Biochemist: The target is a DUF4258 domain-containing protein from Entotheonella: MERGMLDYDFIWDEEPGGNVDHIAEHDLTPEDVIYAFHHVERYTTSRSSGLPALIGETPEGDLMFVAYTEIDVTTVYVRTAYRI

The starting binder is a nanobody, numbered sequentially: QVQLQESGGGLVQAGGSLRLSCAAAGRTDSTIPMGWFRQAPGKEREFVGTMRLSDGSTYYADSVKGRFIISRDNAKNTVYLQMNSLKPEDTAVYYCAAIKAISVGNYRSIYWGQGTQVTVSS

Computed backbone of the complex, before any changes:
């Protein structure tokens, strides 16, 4: 599913154990994830959680999987992200 | 910035109702979503619902649609979660959440309260 008409806001939990720490375990930053939302290869669904997901590019050209929750029509909370 | 204090949790029988409150201090931006997440033992914190404070629009997780209602009282700087038709599956710690105004790009930070326990007995 493509969302080409709205720019998303991204919600980051900077507390220890939050989503920033979680993606840092995969050597990713919030900026990498935001980049991937602007360079989407395709939208999909997380098999483990049922959440909406996408595959997009990192700034280095690798592919990234991102699973997220939409908390309103223009705002997402990133649940996890990792390189594939 | 923003400081959040939840109240109203407790023990209730299935089918019952509870109303949670979240008092906010230091909040200055009414366009940011404010709302609720919950965390059951052994599970990850999950989204429950939000309200955009500028226009009152709401957005809910499918598991609570039609049963939970978010409302506000701007005079008291307070957001509420009315929980109806409660089920044992709703047992969790409920966290109030607020989103800090954008300081750079599309990046927003979330702030949590301390949480309030809701226990629904069968």
């Amino acid at each position: 599913m493509e969302r080409g008409m709205l720019d998303y806001d991204f919600i980051w939990d900077e507390e220890p154990g939050g989503n920033v720490d979680h993606i840092a375990e995969h050597d990713l930053t919030p900026e990498d994830v935001i980049y991937a939302f602007h360079h989407v290869e395709r939208y999909t669904t997380s098999r483990s959680s049922g959440l909406p997901a996408l595959i997009g590019e990192t700034p280095e050209g690798d592919l990234m999987f991102v699973a997220y929750t939409e908390i309103d029509v223009t705002t997402v909370y990133v649940r996890t992200a990792y390189r594939i | 910035q923003v400081q959040l204090q939840e109240s109203g949790g407790g023990l209730v029988q299935a089918g019952g109702s509870l109303r949670l409150s979240c008092a906010a201090a230091g909040r200055t931006d009414s366009t940011i979503p404010m709302g609720w997440f919950r965390q059951a033992p052994g599970k990850e914190r999950e989204f429950v619902g939000t309200m955009r404070l500028s226009d009152g629009s709401t957005y809910y997780a499918d598991s609570v649609k039609g049963r939970f209602i978010i409302s506000r009282d701007n005079a008291k700087n307070t957001v509420y979660l009315q929980m109806n038709s409660l089920k044992p599956e709703d047992t969790a710690v409920y966290y109030c959440a607020a989103i800090k105004a954008i300081s750079v790009g599309n990046y927003r930070s979330i702030y949590w309260g301390q949480g309030t326990q809701v226990t629904v007995s069968s």

These structures and outcomes are computed predictions, with no binding measurements behind them.

In the binder's CDR3, N106 lies against target Y8 and F10 and hydrogen-bonds to their backbone. Would N106K help or hurt the interaction?

Structural biologist: It is predicted to hurt. The mutant has no reliable placement on the target, so the starting design remains our reference. Lysine may be too long for this spot.

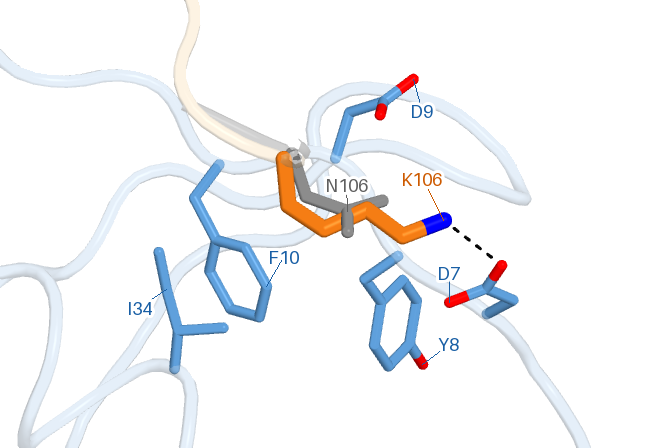
N106K near target Y8 and F10, with the old side chain gray, the new one orange and target residues blue. Here and below, any dashes link polar atoms that lie close in one sampled model; the text counts only contacts that most of the models share.

Biochemist: Y59, in CDR2, covers target E70, I71 and D72. Does Y59V reduce the binder's hold?

Structural biologist: Yes, the predicted hold is reduced, and the binding position becomes uncertain. Perhaps short, branched valine can neither cover that strand nor offer it a side-chain hydrogen bond.

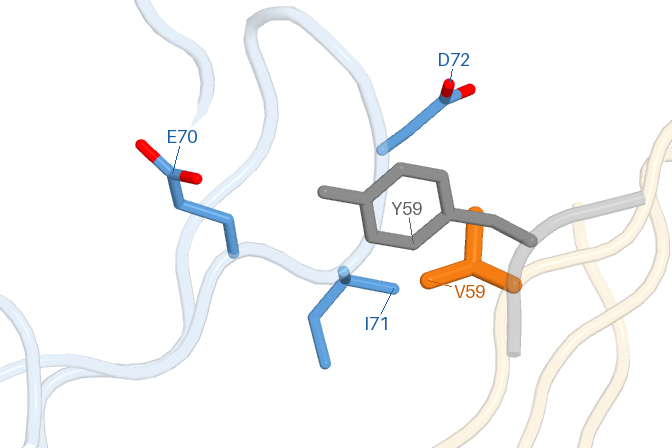
Y59V beside target E70, I71 and D72.

Biochemist: CDR3's Y107 rests against target W12, E14 and P30 and hydrogen-bonds to E14. What would you expect Y107F to do to binding?

Structural biologist: Probably weaken it. The ring keeps its neighbors, but the bond to E14 goes with the hydroxyl, and binder I110 loses its backbone bond to W12. The hydroxyl may help hold the loop in place.

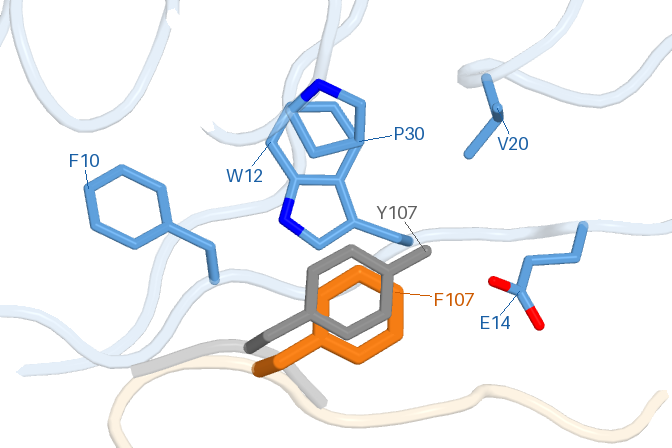
Y107F with target W12, E14 and P30.

Biochemist: I110, also in CDR3, touches target I11 and D13 and pairs backbones with W12. Does the I110F mutant hold on as well as the reference?

Structural biologist: No, it is predicted to hold on far less well. No dependable arrangement of the complex emerges. A rigid ring may not fit where the two backbones approach so closely.

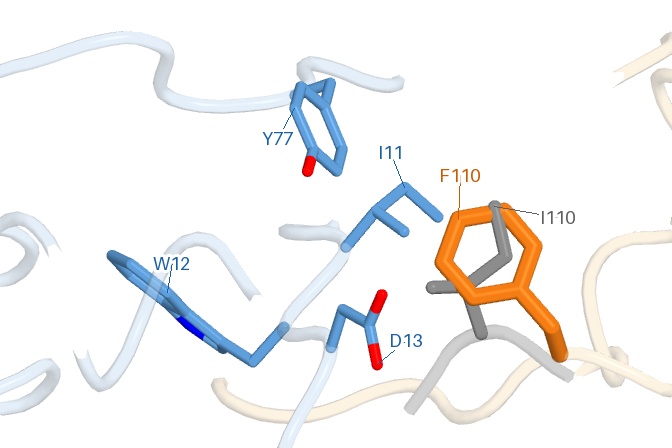
I110F near target I11, W12 and D13.

Biochemist: R108 in that loop contacts target I11, forms a salt bridge with D9 and makes backbone bonds to F10 and W12. Would R108Y help or hurt?

Structural biologist: Hurt, according to the prediction, which cannot place this mutant with confidence. Tyrosine's broad ring may sit poorly where a slender, flexible chain lay along the target strand.

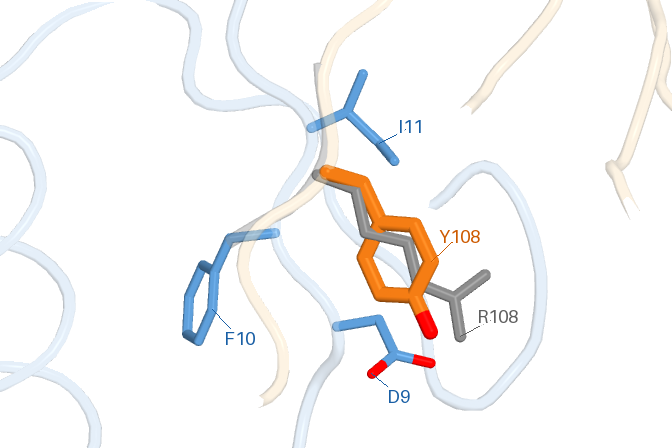
R108Y beside target D9, F10 and I11.

Biochemist: CDR2's T50 nestles against target I71 and hydrogen-bonds to its backbone. Does T50I loosen the hold?

Structural biologist: Yes, the modelled hold is looser, and the docking is uncertain. Isoleucine adds bulk and removes the hydroxyl, which could leave a target backbone group covered but without a partner.

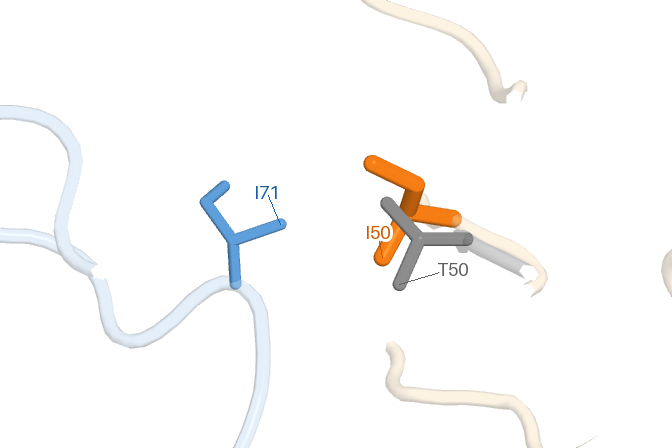
T50I next to target I71.

Biochemist: Nearby, binder R52 forms a salt bridge with target D72. What should R52M do to binding strength?

Structural biologist: Probably lower it. Again there is no trustworthy placement. Neutral methionine cannot pair with the aspartate's charge, which suggests this bridge helps position CDR2.

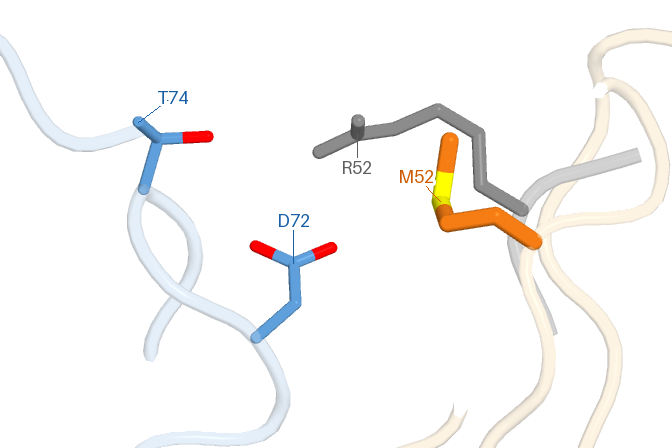
R52M near target D72 and T74.

Biochemist: Back to binder R108, with its bridge to target D9 and contact with I11. Does R108M hold on as well as before?

Structural biologist: Yes, and even better in the prediction, so it becomes the reference. Methionine lies against D9 and I11 and keeps the backbone bonds to F10 and W12. The salt bridge appears dispensable. Given the tyrosine result, a flexible, unbranched chain seems to matter more than charge.

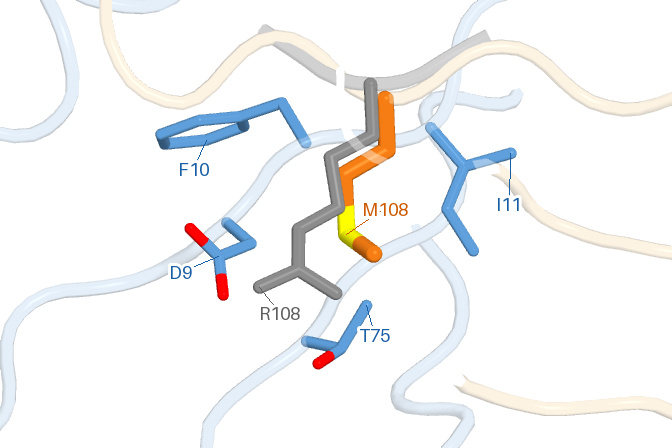
R108M with target D9, F10 and I11.

Biochemist: In this reference, binder S109 only grazes target W12 and E14. Would S109L help or hurt?

Structural biologist: It is predicted to help, and we carry it forward alongside R108M. Leucine settles against E14. Even a glutamate has a nonpolar stem, and the larger side chain probably covers surface that serine scarcely reaches.

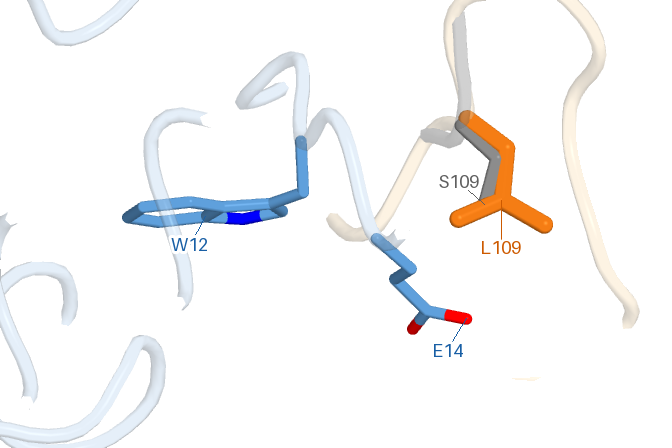
S109L beside target W12 and E14.

Biochemist: Binder N106 now hydrogen-bonds to target D7 and the Y8 backbone, besides touching F10 and pairing with its backbone. Does N106D reduce the hold?

Structural biologist: No, the predicted hold is about the same, and we keep asparagine. Aspartate loses the bonds to D7 and Y8 but preserves both interactions with F10. Considering lysine too, compact size may count for more than those lost bonds.

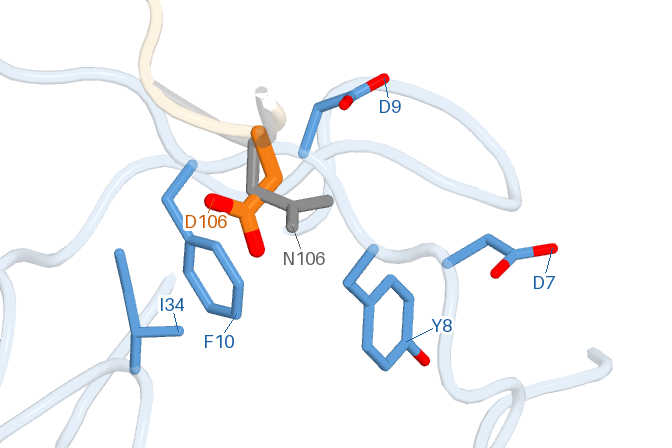
N106D near target D7, Y8 and F10.

Biochemist: P33, in CDR1, makes no consistent contact with the target. What do you expect from P33I, if anything?

Structural biologist: Much stronger predicted binding, and this mutant becomes the reference. Isoleucine reaches target I71 and T75. Binder R52 gains a hydrogen bond to T75 and Y59 now touches V73, although M108 loses contact with I11. The replacement probably fills a gap beside a hydrophobic target residue and helps seat CDR2.

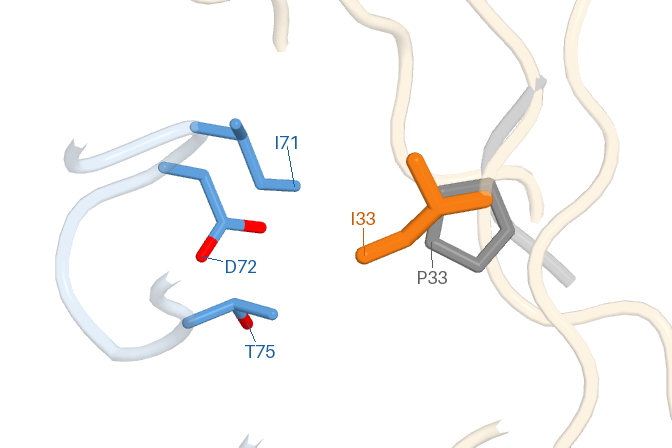
P33I with target I71, D72 and T75.

Biochemist: Binder Y59 now spans target E70 through V73. Does Y59F hold on just as well?

Structural biologist: Yes, about as well in the model, so the reference stands. Phenylalanine covers the same stretch. Unlike the hydroxyl of binder Y107, this one seems to contribute little.

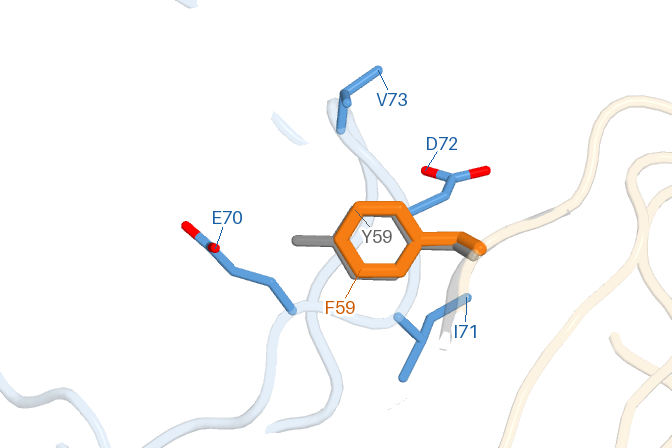
Y59F along target E70, I71, D72 and V73.

Biochemist: Would Y59N, removing the ring from that same stretch, help or hurt?

Structural biologist: Neither, really, in the prediction, and tyrosine stays. Asparagine touches target I71 and D72 and hydrogen-bonds to the backbone of E70 and I71. Those bonds may make up for the smaller contact area. Valine has no such option, though its result comes from the starting design, which limits the comparison.

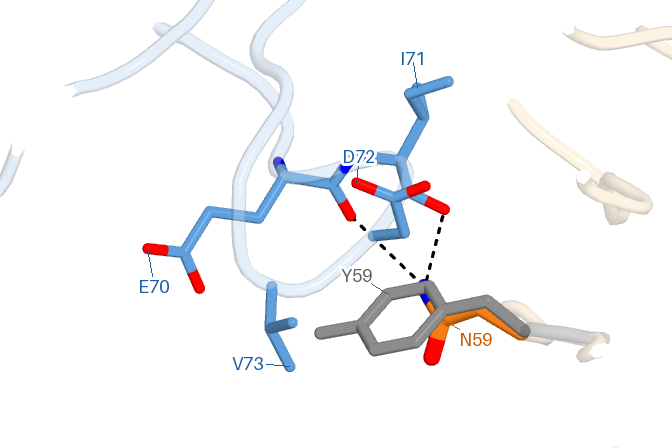
Y59N along target E70, I71, D72 and V73.

Biochemist: Binder T50 still touches target I71 and bonds to its backbone. Does T50M reduce the hold?

Structural biologist: Yes, the computed hold weakens. Methionine touches I71 but lacks the hydrogen bond. Binder I33 also loses target T75, and Y59 loses E70 and V73. Together with the isoleucine result, this suggests the site needs a small polar residue, with extra bulk displacing the neighbors.

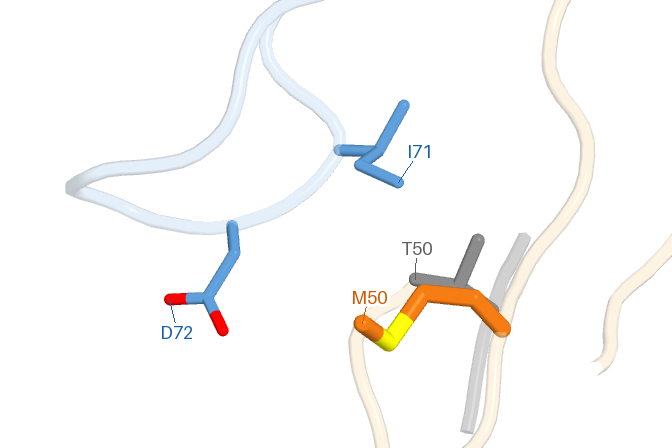
T50M beside target I71 and D72.

Biochemist: In the reference, binder I110 contacts target I11, D13 and Y77 and pairs backbones with W12. What would you expect of I110M?

Structural biologist: Probably weaker binding. Methionine keeps I11, Y77 and the backbone bond but loses D13. Isoleucine's branched shape, which also favors an extended backbone, may suit this site better.

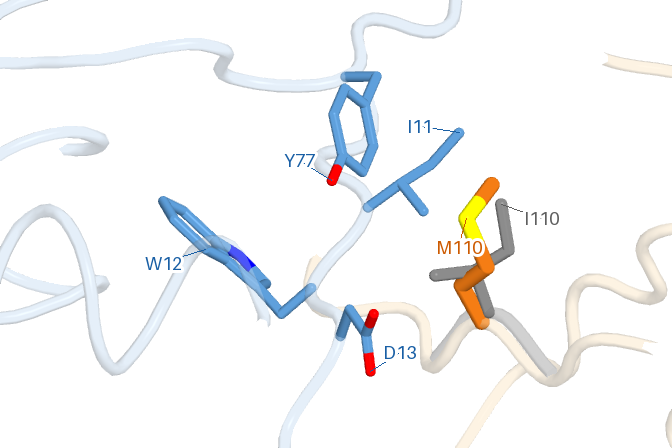
I110M with target I11, W12, D13 and Y77.

Biochemist: And with tryptophan facing those same target residues, does I110W hold on as well as the reference?

Structural biologist: No, it is predicted to hold on far less well. Tryptophan makes no lasting target contact, and binder Y107 loses its hydrogen bond to E14. As with phenylalanine, the ring is probably too bulky and disturbs the loop.

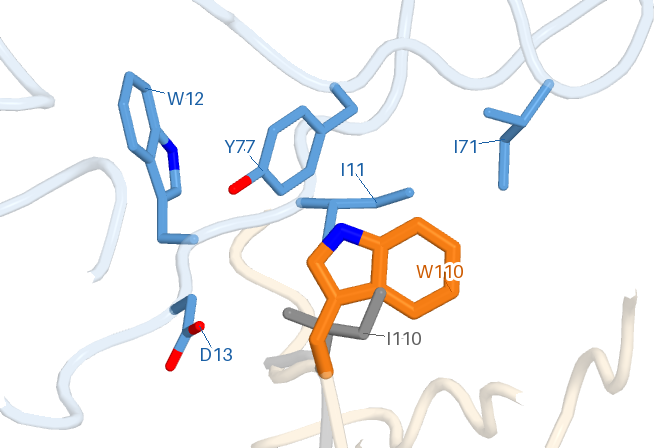
I110W near target I11, W12, D13 and Y77.

Biochemist: Which design comes out best overall?

Structural biologist: The one carrying P33I/R108M/S109L. It is predicted to bind far better than the start, with a confidently modelled interface. Its sequence is: QVQLQESGGGLVQAGGSLRLSCAAAGRTDSTIIMGWFRQAPGKEREFVGTMRLSDGSTYYADSVKGRFIISRDNAKNTVYLQMNSLKPEDTAVYYCAAIKAISVGNYMLIYWGQGTQVTVSS

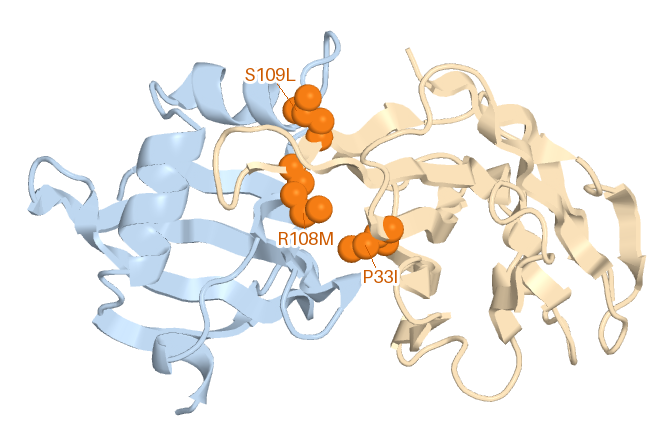
The final complex, target pale blue and binder pale orange, with side chains changed by P33I/R108M/S109L as orange spheres.

Biochemist: So what does this target want from a binder?

Structural biologist: The predictions favor gripping two patches. At the first, CDR3 runs along target D9 to E14, making backbone bonds to F10 and W12. The favored binder residues are compact asparagine or aspartate at 106, tyrosine with its hydroxyl at 107, flexible methionine at 108, leucine at 109 and isoleucine at 110. Binder I99 and W112, neither of them varied, add contacts with target I11 and D13.

The second patch surrounds target I71 and D72. It favors hydrophobic isoleucine at binder position 33, small, hydrogen-bonding threonine at 50 and positively charged arginine at 52, with framework F47 also against I71. Position 59 accepts an aromatic ring or an asparagine that bonds to the target backbone.

The predictions argue against rings at 108 and especially 110, methionine at 110, lysine at 106, valine at 59, larger hydrophobic residues at 50, and removing the charge at 52 or the hydroxyl at 107. Not every acidic target residue needs an opposite charge: D72 appears to want one, while D9 does better with methionine beside it.